Side-chain changes in a nanobody against TusB

The target was the sulfur transfer complex subunit TusB from Gallibacterium: MFYTLSHHHYDPQQLQALIANIIEQDALLCWQDGVLLPIKYPTIFQPISHYYLLENDVVARDLLSYFSTQQTNFSLITLADLVKLTEEYHPQIGL

The starting nanobody, numbered sequentially like the target, was: QVQLQESGGGLVQAGGSLRLSCAASGHTLSIPDMGWFRQAPGKEREFVGAIRWNNGKTSYADSVKDRFTISRDNAKNTVYLEMNNLKPEDTAVYYCAAAAILPRRVPDESWYEYWGQGTQVTVSS

Computed backbone of the complex, before any changes:
């Protein structure tokens, strides 16, 4: 499964339930306003083994320096990386 | 935008040990997976092992699993390959590699986007 989160707000209980169901063969991307979610809900994102942030959306919101100071369970990806991610992980589920 | 630099290769006698280093620089927030490959003369490049940057989880090829150890130093953006009980068949050019996307299966070389220049390891009998 490839899950994408694009909104700045989700119900915290529903978000926690989604993240608890992510397995190693799944991928999670925060993009658009969704790059704010790990800042807003840091405890919910901590147990994820790894997730992705679209770098363009991080830079567009002036968040690069914030994420650069973290040694956490995420990595920044480009649009070219996003294409590769969609090719490896399927089906895609936008939330 | 990511540069990888191997070091620590050299000549060692069979049964000996050697530690390779791979220093990453540039846009290092984009490399969640780093691996080691090797290529003996006249052979195809083969997977040696990999490490997930965030949690330190490792995987190894069966031929090296009990002898080689991959570790990391997050502060230096450096990955290490500790090779013990070296055999003449371990003679090869060793490459470090990095990928922006975590692989779903055991990766082959086509998965990795960034490569170092390689460092020679020679094991004499």
């Amino acid at each position: 499964m490839f899950y994408t989160l694009s909104h700045h707000h989700y119900d915290p209980q529903q978000l926690q339930a989604l993240i608890a169901n992510i397995i190693e063969q799944d991928a999670l991307l925060c993009w658009q306003d969704g790059v704010l979610l790990p800042i807003k809900y840091p405890t919910i994102f901590q147990p994820i083994s790894h997730y992705y942030l679209l770098e363009n959306d991080v830079v567009a919101r002036d968040l690069l320096s914030y994420f650069s100071t973290q040694q956490t369970n995420f990595s920044l990806i480009t649009l070219a990386d996003l294409v590769k991610l969609t090719e490896e992980y399927h089906p895609q589920i936008g939330l | 935008q990511v540069q990888l630099q191997e070091s620590g290769g050299g000549l060692v006698q069979a049964g000996g040990s050697l530690r390779l280093s791979c220093a990453a620089s540039g846009h290092t927030l984009s490399i969640p997976d780093m691996g080691w490959f090797r290529q003996a003369p006249g052979k195809e490049r083969e997977f040696v092992g990999a490490i997930r940057w965030n949690n330190g989880k490792t995987s190894y090829a069966d031929s090296v699993k009990d002898r080689f150890t991959i570790s990391r130093d997050n502060a230096k953006n450096t990955v290490y390959l500790e090779m013990n009980n070296l055999k003449p068949e371990d003679t090869a050019v060793y490459y470090c590699a990095a990928a922006a996307i975590l692989p779903r299966r055991v990766p082959d070389e086509s998965w990795y986007e960034y490569w170092g220049q390689g460092t020679q390891v020679t094991v004499s009998s």

Every structure and binding outcome here was computed, and none was measured.

Given N54Q+A100S, the first variant was expected to bind better than the starting design. In CDR2, N54 had hydrogen-bonded to target H50, whereas the longer Q54 packed against target N73. In CDR3, A100 had only rested on target D81, and serine added a hydroxyl that bonded to it. Either change could have been responsible. Both were kept, making this variant the reference, the best design so far.

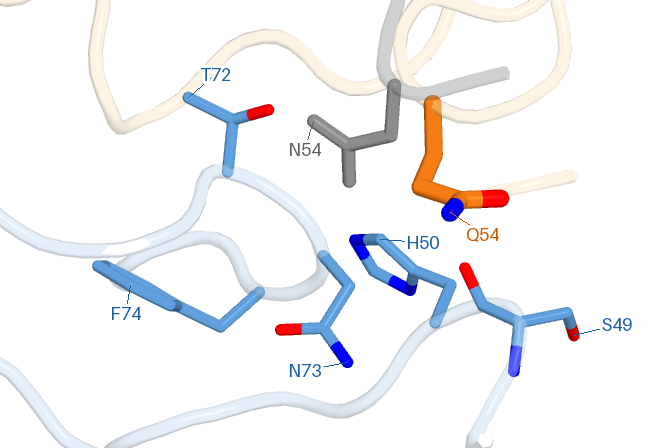
N54Q near target H50 and N73, with the old side chain gray, the new one orange and target residues blue. Here and below, any dashes link polar atoms that lie close in one sampled model; the text follows the consensus of the predictions, so the two can differ.

With P32A, predicted binding improved. The CDR1 proline had packed against target H50 and S75, which alanine only grazed. However, binder L29 gained packing on target F74, and S100 a backbone hydrogen bond to target S75, while I101 and E113 lost contacts with target K84. Removing the rigid ring may have let the loops settle against the target's strand. This variant became the reference.

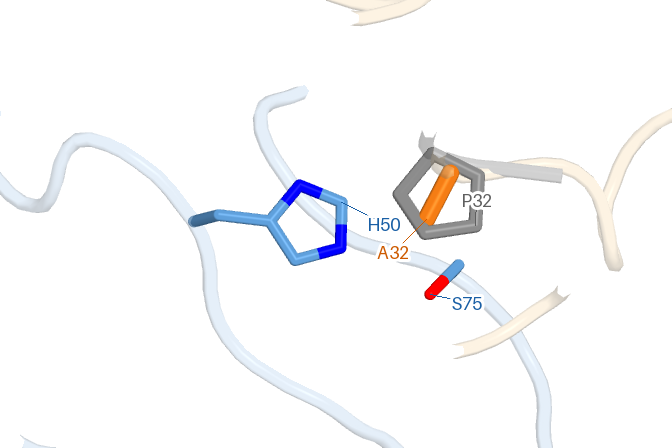
P32A beside target H50 and S75.

Under R52L, the computed affinity fell. In CDR2, R52 had packed against E24 in a target loop and formed a salt bridge with it. Leucine, shorter and uncharged, made no lasting contact, so losing the charge pair was the likely cost. R52 stayed.

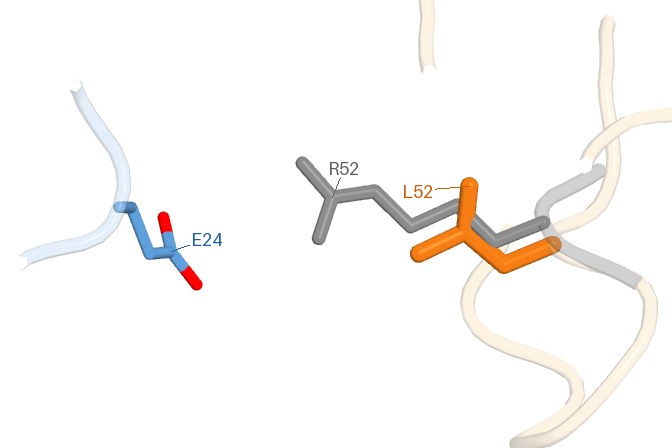
R52L with target E24.

The S100N+I101L variant was predicted to bind more weakly than the reference. N100 kept the backbone bond to target S75 and added a hydrogen bond to D81, while L101 covered target Y52, D81 and L85, as isoleucine had, plus K84. Further along CDR3, though, L102 and R104 lost backbone bonds to target Y89 and E88. The local gains may have displaced the rest of the loop, and neither change was kept.

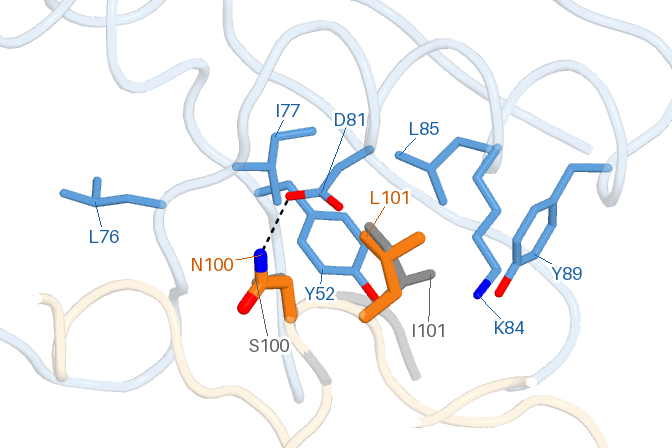
S100N+I101L among target Y52, D81, K84 and L85.

Given L102M+R104Y, the variant was expected to fall far short of the reference. Methionine reproduced leucine's packing on target H50 and its backbone bonds to Y52 and Y89. Tyrosine gave up arginine's hydrogen bonds to target E88 and lay against E24, Q25 and Y89, while binder I101 lost its packing on target Y52. The bulky ring may have shifted CDR3, although methionine could not be cleared of blame. Both were dropped.

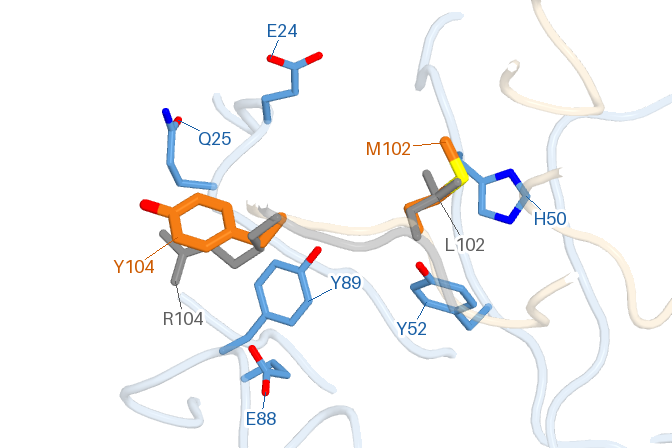
L102M+R104Y with target E24, Q25, H50, Y52, E88 and Y89.

Modelled binding was impaired by R52K+R104E. Lysine preserved the salt bridge to target E24 but not the packing. E104 kept its own backbone bond to target E88 but lost arginine's bond to that residue's backbone, and it brought a negative charge toward an acidic neighbor. Either effect might explain the decline, and the reference stood.

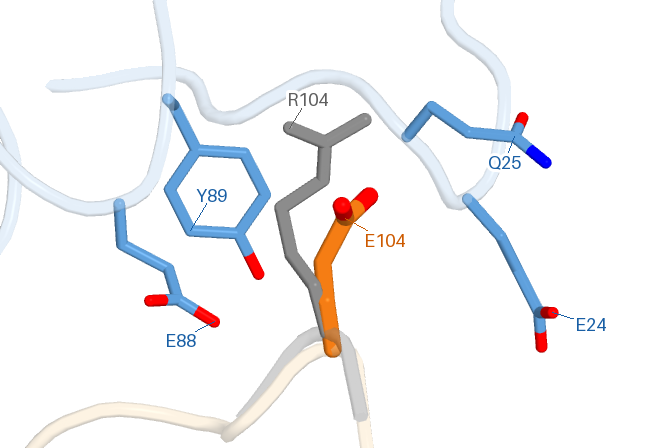
R104E near target E88 and Y89.

Under S100K, the predicted affinity hardly moved. Lysine formed a salt bridge with D81 on a target helix, but the backbone bond to target S75 disappeared. One polar contact seemed to have been traded for another, and serine was retained.

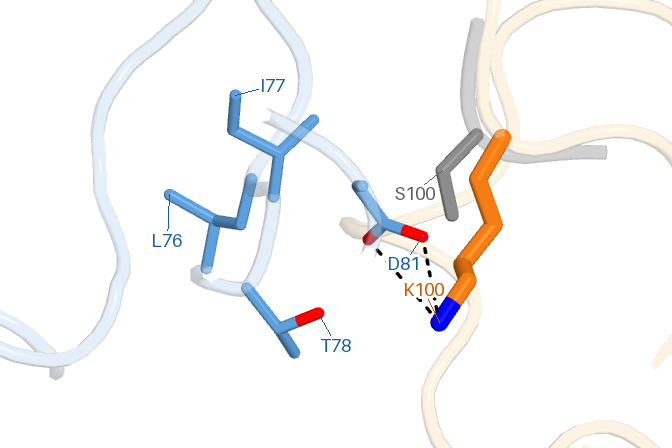
S100K beside target D81.

For L29G+E113D, computed binding was weaker than that of the reference. In CDR1, glycine kept the backbone pairing with target L76 but lost leucine's packing on S68, F74 and L76. In CDR3, D113 gained a salt bridge to target K84. Stripping a hydrophobic side chain from a largely nonpolar patch was the more plausible cause, and the pair was discarded.

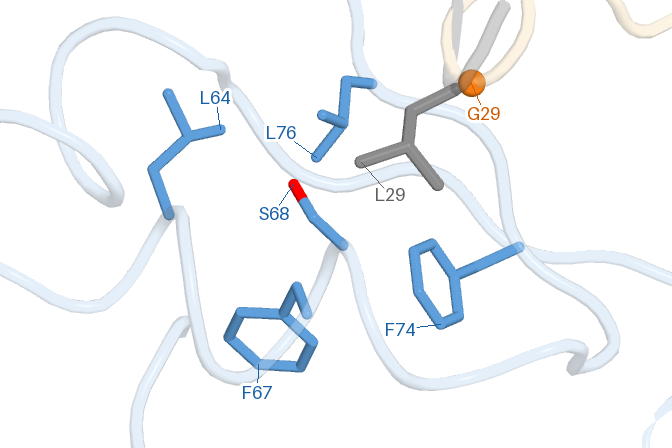
L29G against target S68, F74 and L76.

Given S100A+R104P, the variant was expected to roughly equal the reference. Alanine kept the bond to target S75, which needed only the backbone. Proline lost arginine's contacts with target E88 and Y89, and binder L102 and W111 each lost a backbone bond, although Q54 gained a hydrogen bond to target H50. The contacts did not explain why so much loss was tolerated. The reference was unchanged.

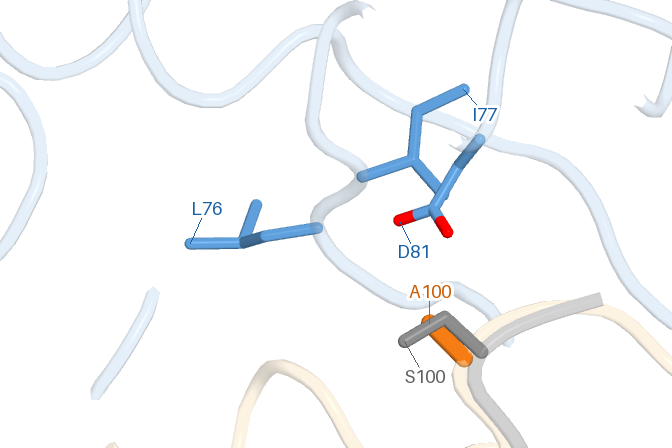
S100A near target L76, I77 and D81.

Predicted binding declined with R52L+R104K. Leucine again abandoned the salt bridge to target E24. K104 still bonded to the backbone of target E88 and packed on Y89, but lost arginine's other contacts with E88. Since R52L alone had already done harm, the result said little about lysine. Neither was adopted.

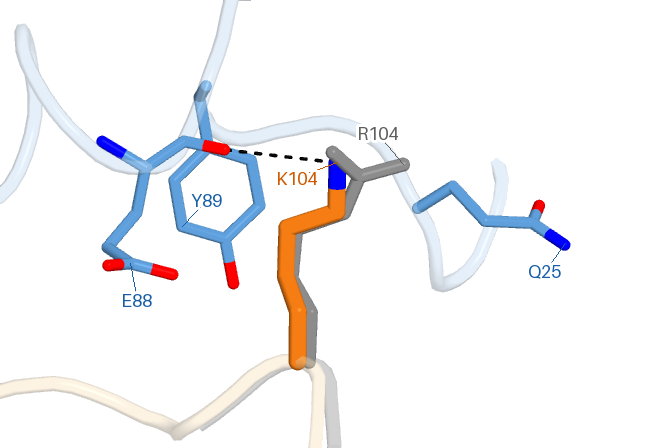
R104K with target E88 and Y89.

Under H27K, the modelled affinity stayed about level. The CDR1 histidine had packed on and hydrogen-bonded to E55 in a target helix, and lysine replaced both contacts with a salt bridge. The two ways of meeting this acid appeared comparable, so H27 remained.

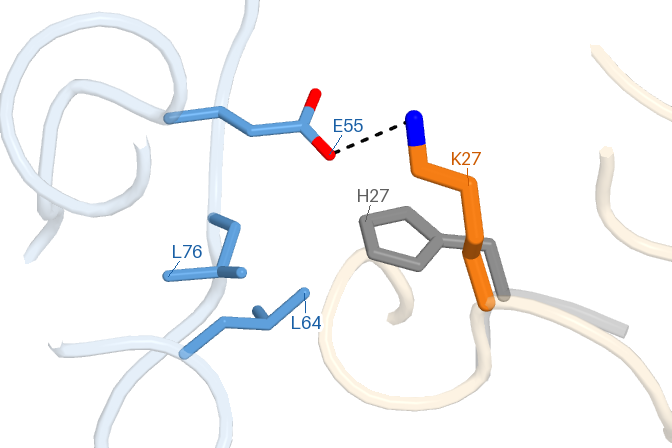
H27K beside target E55.

The L29P+S100D variant was predicted to bind far more weakly than the reference. The model could not place it reliably on the target, so its contacts were unknown. Proline lacks the backbone NH that may have served the pairing with target L76, and aspartate at position 100 would probably have faced the like charge of target D81. Both were plausible liabilities, and both were rejected.

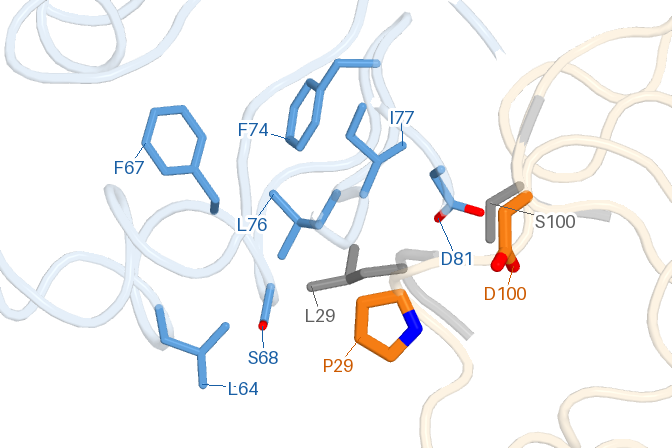
L29P+S100D with target F74, L76 and D81.

Given Q54K, the variant was expected to match the reference. Glutamine's packing on target N73 gave way to a hydrogen bond from lysine to the backbone of target F74. This CDR2 position seemed able to use either long polar side chain, and Q54 was left in place.

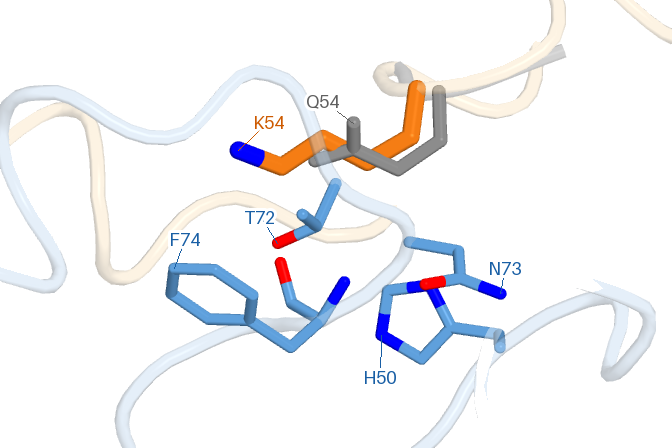
Q54K near target N73 and F74.

With S30V+E113D, computed binding improved. In CDR1, valine brushed target S75 and L76, as serine had, and also E55. The shorter acid at position 113 remained near target D81 but formed a salt bridge with K84, on which binder I101 also packed again. That packing had returned in losing variants too, so the salt bridge was a likelier contributor, though neither change was tested alone. This variant became the reference, and the return of E113D in a winner strengthened the earlier suspicion of L29G.

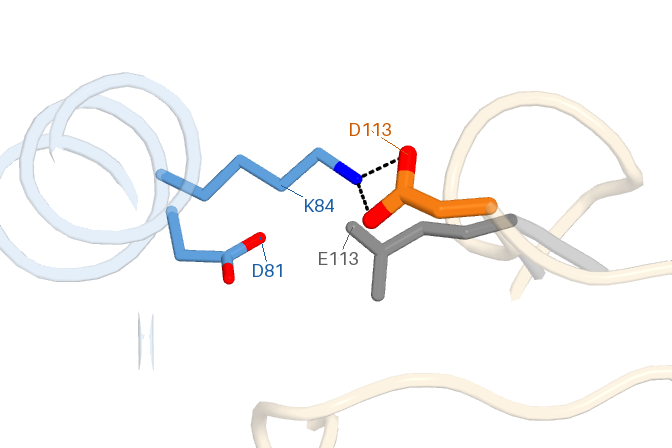
E113D with target D81 and K84.

Under V30F+M34V, the predicted affinity was essentially unchanged. Phenylalanine packed against target E55, L76 and I77, but binder H27 lost its hold on E55, so the ring may simply have displaced a neighbor. Position 34, also in CDR1, made no persistent contact with either side chain. Neither change was carried forward.

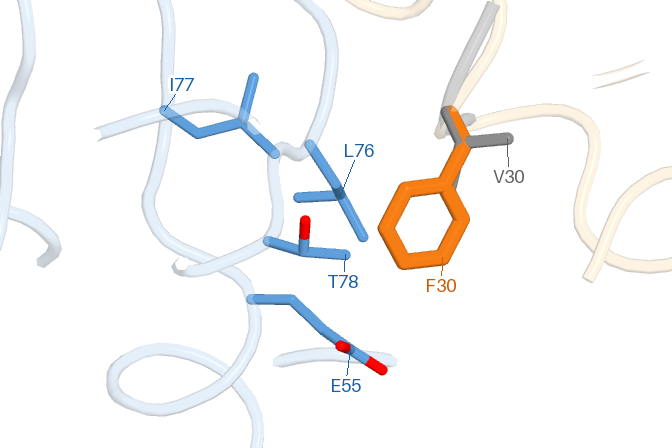
V30F against target E55, L76 and I77.

For A32T+D113A, modelled binding was much weaker than that of the reference. Threonine only skimmed target H50, Y52 and S75, and A113 lost the salt bridge to target K84. Binder R52 and K57 also lost their salt bridges to target E24, and S100 swapped its backbone bond to target S75 for a bond to D81. A branched residue at position 32 may have nudged the binder out of position, compounding the lost charge. The pair was dropped.

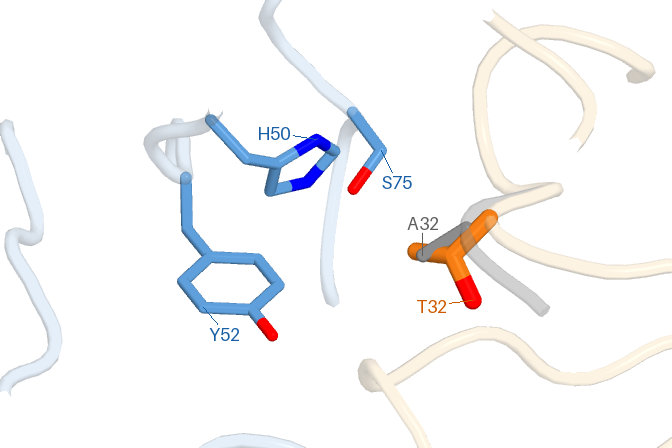
A32T beside target H50, Y52 and S75.

Given R104P+P107R, the variant was expected to bind about as well as the reference. P104 retained only packing on target E88, and CDR3 position 107 had no stable contact before or after. Binder K57 lost its salt bridge to target E24, and L102 its bond to target Y89. This second neutral result with proline suggested that arginine's hydrogen bonds at position 104 were dispensable. The reference stayed.

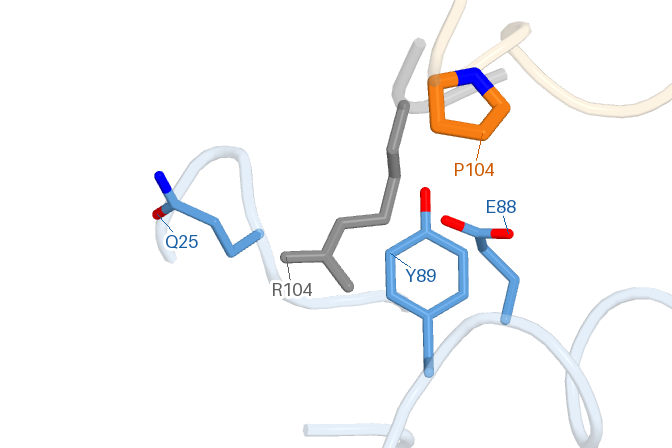
R104P near target E88 and Y89.

Predicted binding was preserved with Q54H+W111Y. Histidine kept the bond that glutamine made in this reference to the backbone of target T72, and packed on T72 and N73. In CDR3, tyrosine still lay against target E88 but lost tryptophan's packing and backbone bond with K84. Small gains and losses may have cancelled, and neither change was kept.

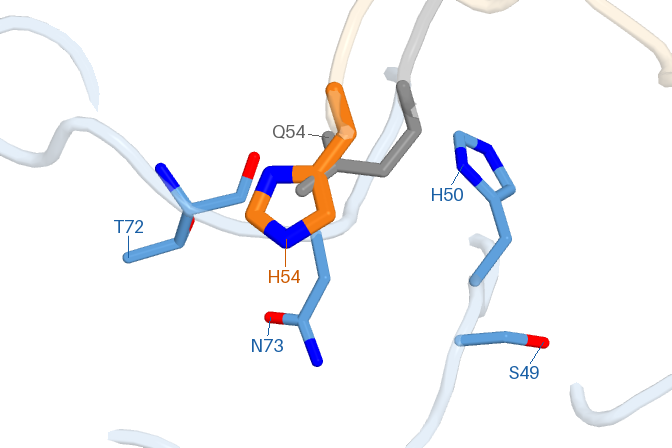
Q54H beside target T72 and N73.

The best design overall carried S30V+P32A+N54Q+A100S+E113D. It had a confidently modelled interface and was predicted to bind far better than the starting nanobody.

Its sequence was: QVQLQESGGGLVQAGGSLRLSCAASGHTLVIADMGWFRQAPGKEREFVGAIRWQNGKTSYADSVKDRFTISRDNAKNTVYLEMNNLKPEDTAVYYCAAASILPRRVPDESWYDYWGQGTQVTVSS

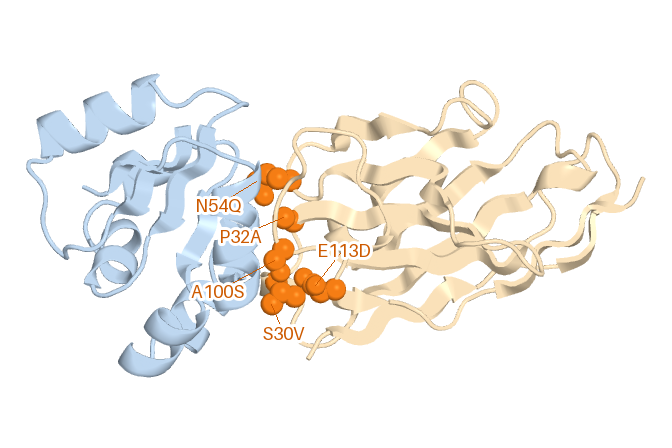
The final complex, with the target pale blue, the binder pale orange and the side chains that differ from the start as orange spheres.

Against this target, the predictions favored a binder that met a strand with backbone bonds and hydrophobic packing, and the surrounding charges with their opposites. In CDR1, they favored leucine at position 29, paired with target L76 and packed on S68 and F74, and a small alanine at 32. In CDR2, they favored arginine at 52, which joined K57 in pairing with target E24. In CDR3, the best design set hydrophobic I101 against target Y52, D81, K84 and L85, anchored L102 by backbone bonds to target Y52 and Y89, rested W111 on target K84 and E88, and paired the short acid D113 with target K84.

Other binder positions appeared more forgiving: histidine or lysine at 27, valine or phenylalanine at 30, glutamine, lysine or histidine at 54, serine, alanine or lysine at 100, and arginine or proline at 104. The predictions argued most directly against replacing R52 with leucine or restoring proline at 32. With less certainty, because the changes came in pairs, they disfavored glycine or proline at 29, threonine at 32, aspartate at 100, tyrosine or glutamate at 104, and alanine at 113. A new contact often brought no predicted gain when it cost an existing one.